The target is a carrier domain-containing protein from Candidatus Paceibacterota.

Target sequence: MTAAAAILAQVSNTIAEITGNDIEEVVAEALFEDDLGMSELELEKVIRTLNKKLGINLQLETVLSEGIEDVGALAQMVAEETELG

Starting nanobody, numbered sequentially along the chain: QVQLQESGGGLVQAGGSLRLSCAASGRTDSILMMGWFRKAPGKEREFVAAIDWDFDYTYYADSVKGRFAFSRDNAKNTVYLQMNSLKPEDTAVYYCVAYALDPGPSGRNVLSEYWGQGTQVTVSS

The two are predicted to dock like this:
């Protein structure tokens, strides 16, 4: 498992915990709304949880303005906020 | 920052069981995930299993699903890999790994990998 895969796992775990989806359904290509039924409120909670867990400062407004709509795209954005060692 | 100590490897007949342990010490409050990898002669190192430190979600390679069980002891910073229905192809050195956040010089956290020394598992036919 690479550092990037570890970040993807952190994002997927957080989404599964907040939305109640089975972890097996929260794959990189899963769309927040269409595949996971995630509300904007749930997305905001995911972002806040990731910020706290990883010590980063993503904004919901930035996620939305950059058109981030799937798990993998969010994970890439999170990885860009974290140095990979 | 994080030190890992593996134990529990050995020689076992096909169909048998072993339980691997990995004890973490040091800055264990910074751990995000722990996992197991294995390396067989002539093969690349491969992922076996991982566990999320906060929510206890577990992940398994397809080749071990239903046979291996990852768990942890919350009080001891220790994870376990229960290996059942072992096959000769499970023969490998098994490595414990931790993924942890360390402070970086830029003020950003660094996601670091920490590896144990490995423990040999040999499954005879």
């Amino acid at each position: 498992m690479t550092a990037a895969a570890a970040i993807l796992a952190q994002v997927s775990n957080t989404i599964a915990e907040i939305t109640g989806n089975d972890i097996e359904e929260v794959v990189a290509e899963a769309l927040f709304e269409d595949d996971l039924g995630m509300s904007e409120l749930e997305l905001e909670k995911v972002i806040r949880t990731l910020n706290k867990k990883l010590g980063i400062n993503l904004q919901l407004e930035t996620v939305l303005s950059e058109g981030i709509e799937d798990v993998g795209a969010l994970a890439q954005m999170v990885a860009e906020e974290t140095e990979l060692g | 920052q994080v030190q890992l100590q593996e134990s529990g490897g050995g020689l076992v007949q096909a169909g048998g069981s072993l339980r691997l342990s990995c004890a973490a010490s040091g800055r264990t409050d910074s751990i995000l995930m722990m996992g197991w990898f294995r390396k067989a002669p002539g093969k690349e190192r491969e992922f076996v299993a991982a566990i999320d430190w906060d929510f206890d979600y577990t992940y398994y390679a397809d080749s071990v699903k239903g046979r291996f069980a990852f768990s942890r002891d919350n009080a001891k910073n220790t994870v376990y890999l229960q290996m059942n229905s072992l096959k000769p192809e499970d023969t490998a050195v098994y490595y414990c790994v931790a993924y942890a956040l360390d402070p970086g010089p830029s003020g950003r956290n660094v996601l670091s990998e920490y590896w144990g020394q490995g423990t040999q598992v040999t499954v005879s036919s």

Every structure and binding outcome here is a prediction from a computed model, not a measurement.

How does Tyr57Arg/Tyr59Pro/Tyr99Leu, spanning the binder's CDR2 and CDR3 loops, compare with the starting design?

Prediction: It is expected to be a much weaker binder and is set aside. In the starting design, Tyr57 lies against target Asn13, Ala16, Glu17 and Ile23 and hydrogen-bonds to Glu17. Tyr59 hydrogen-bonds to target Asn13, while Tyr99 bonds to the backbone of target Met1. The candidate has no reliable bound structure, and the loss cannot be assigned to any one tyrosine.

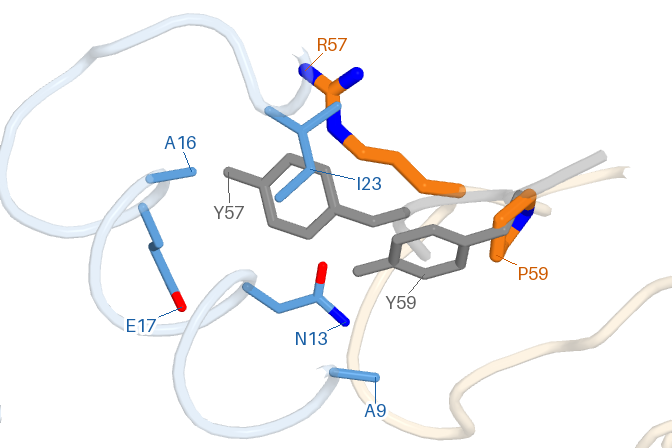
Tyr57Arg and Tyr59Pro near target Asn13, Glu17 and Ile23, with old side chains gray, new ones orange and target residues blue. Each close-up shows one of several predicted models, with close polar atoms joined by dashes; the text counts only contacts that most of the models share.

What does Tyr59Glu/Val110Thr/Glu113Leu, in CDR2 and CDR3, do to the starting design?

Prediction: It is predicted to strengthen binding and becomes the best design so far. Thr110 keeps valine's contact with target Glu83 and adds a hydrogen bond, as its hydroxyl allows. Leu113 settles against target Ala3, a nonpolar partner that glutamate only grazed. Glu59 gives up tyrosine's contacts with target Asn13 and Ile23, and binder Asp54 loses its packing on target Lys53 but keeps their salt bridge. The CDR3 gains may outweigh these losses, though no mutation is tested separately.

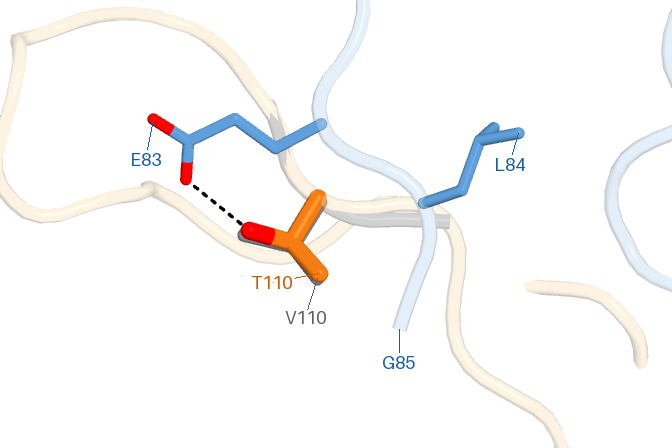
Val110Thr beside target Glu83, Leu84 and Gly85.

How does the best design so far respond to Tyr99Arg in CDR3?

Prediction: The calculation strongly disfavors it, so Tyr99 stays. Besides its backbone hydrogen bond to target Met1, the tyrosine rests against Met1 and Ala6. Arginine can also donate hydrogen bonds, yet the model cannot place this candidate with confidence. A flexible, charged side chain is probably a poor substitute for a ring on this nonpolar patch.

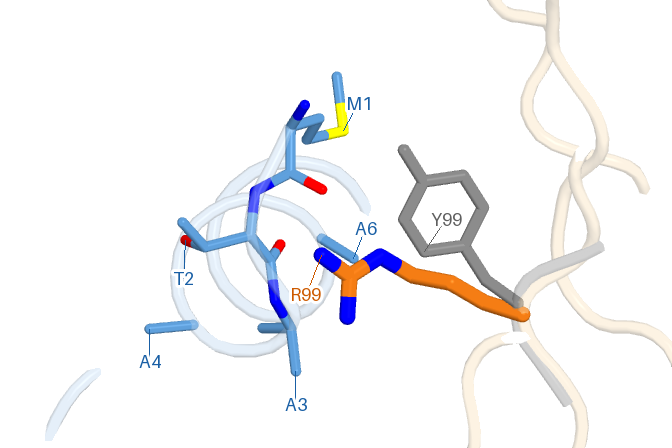
Tyr99Arg overlaid on the earlier pose, near target Met1, Ala3 and Ala6.

What happens with Phe55Ile in CDR2?

Prediction: Binding is predicted to weaken sharply, and Phe55 is retained. Its ring lies against Asn13 and Glu17 on a target helix, and with isoleucine no dependable binding pose emerges. Both side chains are hydrophobic, which suggests that the ring's flat shape and reach matter here.

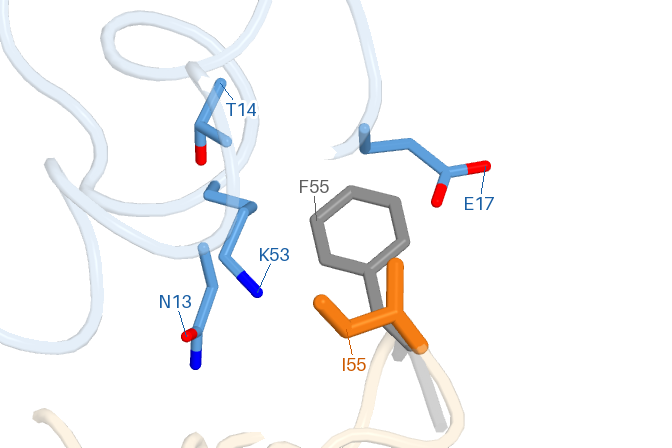
Phe55Ile overlaid on the earlier pose, near target Asn13, Thr14, Glu17 and Lys53.

How does Asp52Gly/Asp54Gly/Gly104Leu, in CDR2 and CDR3, fare?

Prediction: This candidate is expected to be a far weaker binder and is dropped. Both aspartates form salt bridges with target Lys53, and Asp52 also hydrogen-bonds to target Gln10 and Asn13. Neither glycine keeps a steady contact. Leu104 gains packing on target Glu83 and several other contacts shift, but these changes apparently cannot replace the polar network.

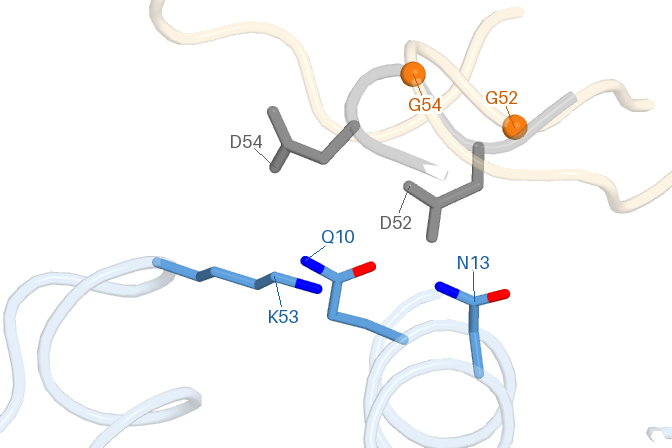
Asp52Gly and Asp54Gly near target Gln10, Asn13 and Lys53.

What is the effect of Tyr57Arg/Tyr99Glu/Asn109Thr, in CDR2 and CDR3?

Prediction: It is heavily disfavored by the calculation and is not kept. It replaces the rings that cover target Glu17 and Met1, along with Asn109, which hydrogen-bonds to the backbones of target Leu54 and Glu83. Arginine might seem a natural partner for Glu17, but no credible complex forms to show such a pair, and the three effects cannot be separated.

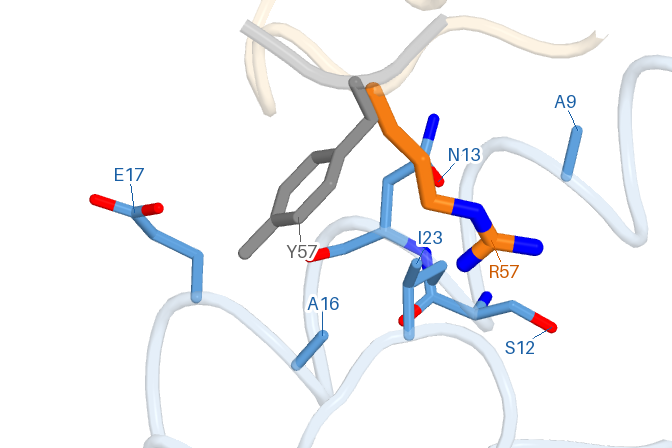
Tyr57Arg overlaid on the earlier pose, near target Asn13, Ala16, Glu17 and Ile23.

Where does Met33Thr/Thr110Asn/Leu113Tyr, in CDR1 and CDR3, rank?

Prediction: It is predicted to weaken binding greatly, leaving the best design so far unchanged. Met33 spans target Met1, Ala6 and Ala9, while Thr110 bonds to target Glu83 and Leu113 meets target Ala3. The candidate's placement is uncertain. Threonine may be too short and polar to stand in for methionine, although either other mutation could be responsible.

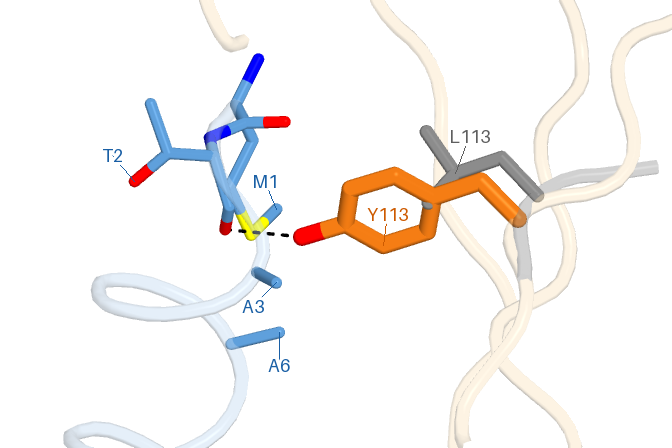
Leu113Tyr near target Met1, Thr2, Ala3 and Ala6.

What does Leu111Val in CDR3 do?

Prediction: The calculation favors it, and it joins the best design so far. Valine keeps leucine's packing on target Ala3 and Ile7 and adds Leu84, though the backbone hydrogen bonds from this position to target Glu83 and Gly85 disappear. Nearby, binder Ser106 gains a backbone hydrogen bond to target Glu83 and binder Arg108 bonds to the backbone of target Thr82, while Thr110 loses its hydrogen bond. The smaller side chain seems to let the loop fit better against the target's tail.

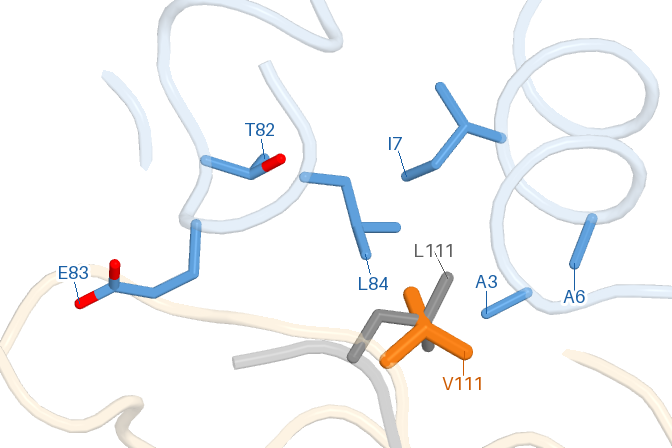
Leu111Val among target Ala3, Ile7, Glu83 and Leu84.

How does Leu32Arg/Asp54Arg/Phe55Met, in CDR1 and CDR2, compare with the best design so far?

Prediction: A much weaker binder is expected, so it is discarded. Binder Leu32 touches target Leu54, binder Asp54 pairs with target Lys53, and Phe55 now covers target Asn13, Thr14 and Glu17. The model finds no trustworthy arrangement for the candidate. Two new positive charges near Lys53 could repel it, and losing the ring may add to the cost.

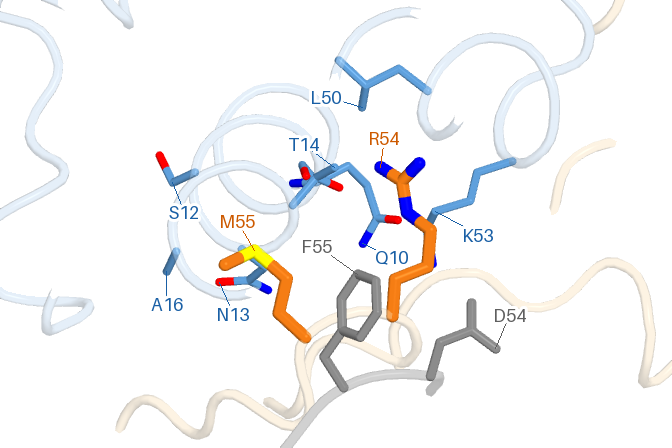
Phe55Met and Asp54Arg overlaid on the earlier pose, near target Asn13, Thr14 and Lys53.

What follows from Asp52Thr/Asp54Asn/Asn109Leu, in CDR2 and CDR3?

Prediction: The mutations are predicted to weaken binding severely, and none is carried forward. Threonine and asparagine are polar but neutral, so they cannot reproduce the salt bridges to target Lys53. Leucine's side chain cannot hydrogen-bond to the backbone of target Leu54. Either loss might explain why the binding pose is unresolved.

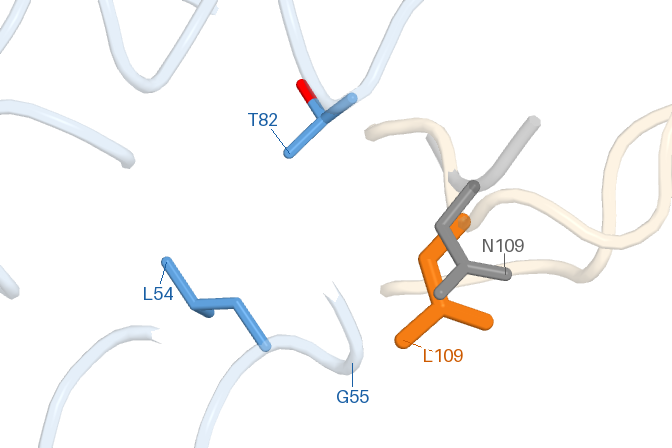
Asn109Leu near target Leu54, Gly55 and Thr82.

How does the calculation judge Tyr57Val/Thr110Asn/Val111Tyr, in CDR2 and CDR3?

Prediction: It strongly disfavors the candidate, which is set aside. Valine lacks the reach and hydroxyl that Tyr57 brings to target Glu17, and Thr110's contact with target Glu83 is also at stake. Tyrosine may crowd the space that Val111 fills among target Ala3, Ile7 and Leu84. Without a reliable complex, these remain possibilities.

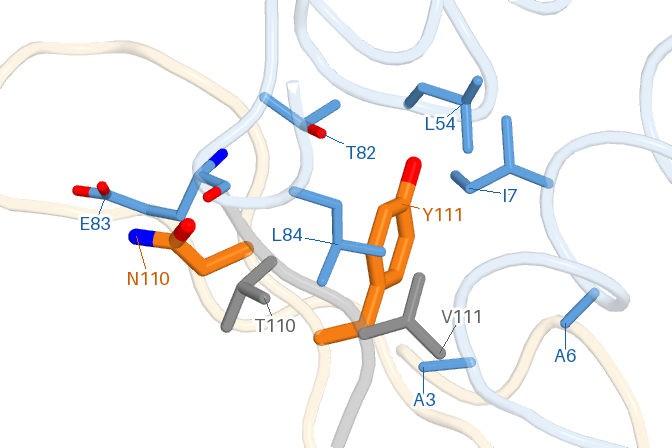
Val111Tyr and Thr110Asn overlaid on the earlier pose, near target Ala3, Ile7, Glu83 and Leu84.

What does Met33Val/Phe55Asn/Val111Arg, with one mutation in each CDR, do?

Prediction: Predicted binding weakens by a wide margin, and the best design so far stands. The mutations shorten the side chain over target Met1, Ala6 and Ala9, remove the ring over target Asn13, and put a charge where valine meets target Ile7 and Leu84. No convincing pose results, plausibly because three packing sites are disturbed together.

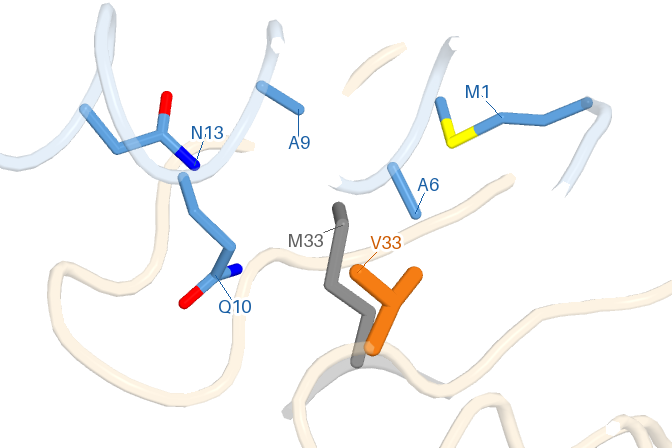
Met33Val overlaid on the earlier pose, near target Met1, Ala6 and Ala9.

What is the outcome of Arg108Ser in CDR3?

Prediction: It is expected to be a weaker binder, so Arg108 stays. Arginine hydrogen-bonds to the backbones of target Glu80 and Thr82 and forms a salt bridge with Glu83. Serine only brushes target Gly85, and binder Val111 loses its contact with target Leu84. A short, neutral side chain probably cannot hold this acidic stretch in place.

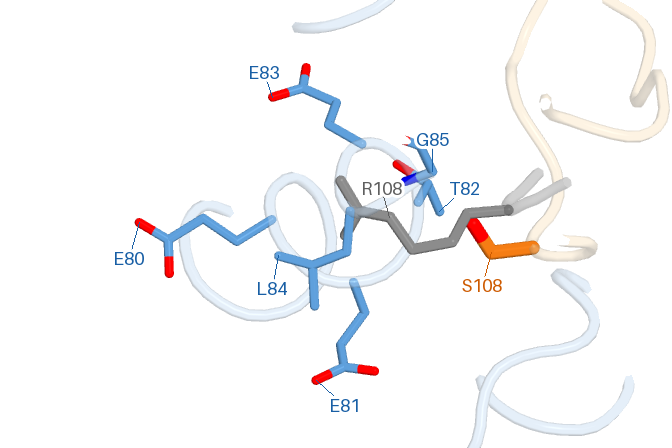
Arg108Ser beside target Glu80, Thr82, Glu83 and Gly85.

How does Leu32Asn/Asp52Tyr/Asn109His, with one mutation in each CDR, fare?

Prediction: The calculation disfavors it by a large margin, and it is dropped. Binder Leu32 and Asn109 both engage target Leu54, while Asp52 links target Gln10, Asn13 and Lys53. A bulky, neutral tyrosine seems ill suited to that network, but the candidate has no well-defined bound structure to single out a cause.

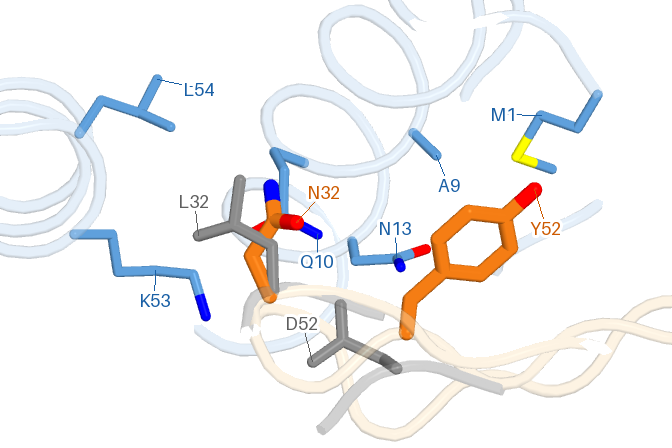
Asp52Tyr and Leu32Asn overlaid on the earlier pose, near target Gln10, Asn13, Lys53 and Leu54.

What happens with Leu101Trp in CDR3?

Prediction: It is predicted to weaken binding considerably, and Leu101 is kept. Tryptophan preserves the packing on target Leu54 and adds a hydrogen bond to the backbone of target Lys53. Binder Leu32 and Asn109 also gain hydrogen bonds. However, Val111 loses target Ile7 and Leu84, and Ser106 loses its backbone bond to target Glu83. The larger ring may displace CDR3, costing more than the new bonds return.

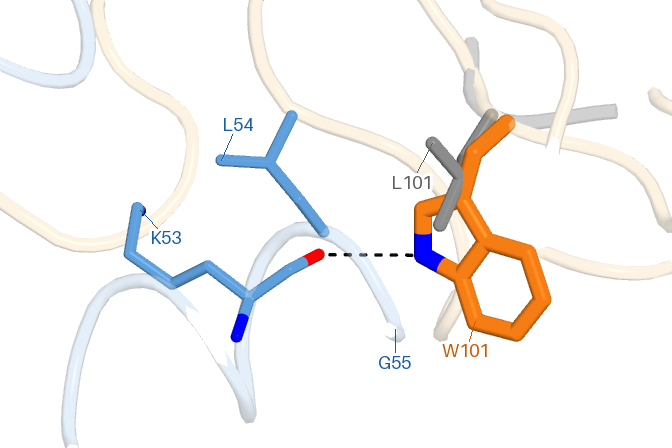
Leu101Trp beside target Lys53, Leu54 and Gly55.

What is the effect of Arg108Lys in CDR3?

Prediction: The candidate is expected to be a stronger binder and becomes the best design so far. Lysine keeps the hydrogen bond to the backbone of target Glu80 and lies against Thr82 and Glu83, but lacks arginine's salt bridge and its bond to Thr82. The contacts do not explain the gain. Taken with the serine result, it suggests that length and positive charge matter more than that particular salt bridge.

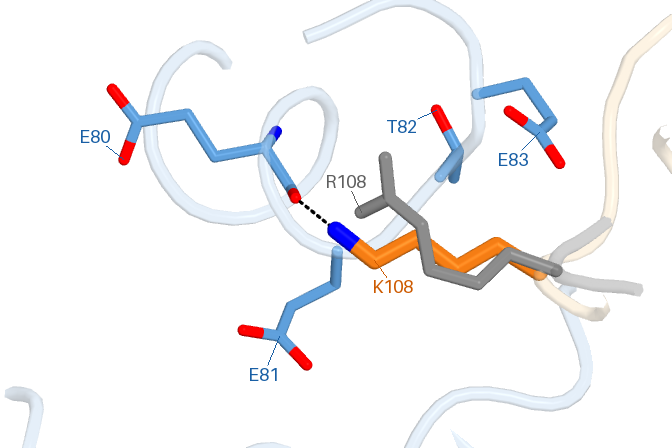
Arg108Lys beside target Glu80, Glu81, Thr82 and Glu83.

The best design overall carries Tyr59Glu/Arg108Lys/Val110Thr/Leu111Val/Glu113Leu. It has a confidently modeled interface and is predicted to bind much more strongly than the starting nanobody.

Final sequence: QVQLQESGGGLVQAGGSLRLSCAASGRTDSILMMGWFRKAPGKEREFVAAIDWDFDYTEYADSVKGRFAFSRDNAKNTVYLQMNSLKPEDTAVYYCVAYALDPGPSGKNTVSLYWGQGTQVTVSS

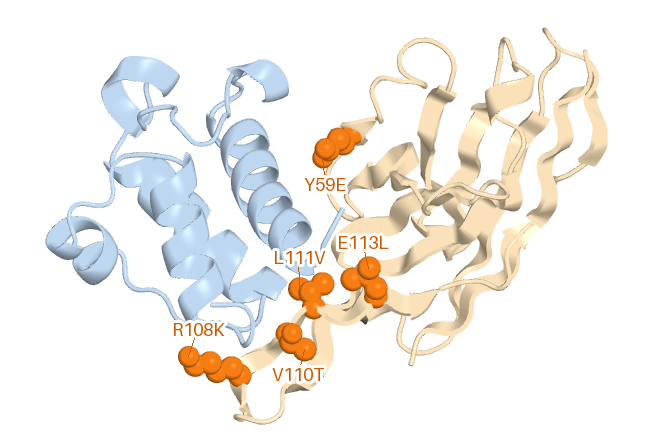
The final complex, with the target pale blue, the binder pale orange and side chains that differ from the start as orange spheres.

For this target, the predictions favor nonpolar cover at the start of the chain. Binder Met33, Phe37, Phe47 and Tyr99 surround target Met1, Leu113 meets target Ala3, and a compact Val111 fits among target Ala3, Ile7 and Leu84. Along the target helix bearing Asn13 and Glu17, they favor aromatic rings at binder positions 55 and 57, while the tyrosine at 59 can be given up. Target Lys53 appears to want the acidic pair Asp52 and Asp54, and target Leu54 suits binder Leu32, Leu101 and Asn109. At the acidic tail, the favored partners are binder Ser106, Thr110 and a long, positive side chain at 108, preferably lysine.

The clearest changes to avoid, each disfavored on its own, are arginine at binder position 99, isoleucine at 55, tryptophan at 101 and serine at 108. The predictions also argue against removing the aspartates, replacing Tyr57, shortening Met33, or putting bulk or charge at 111, though that evidence comes only from combined mutations.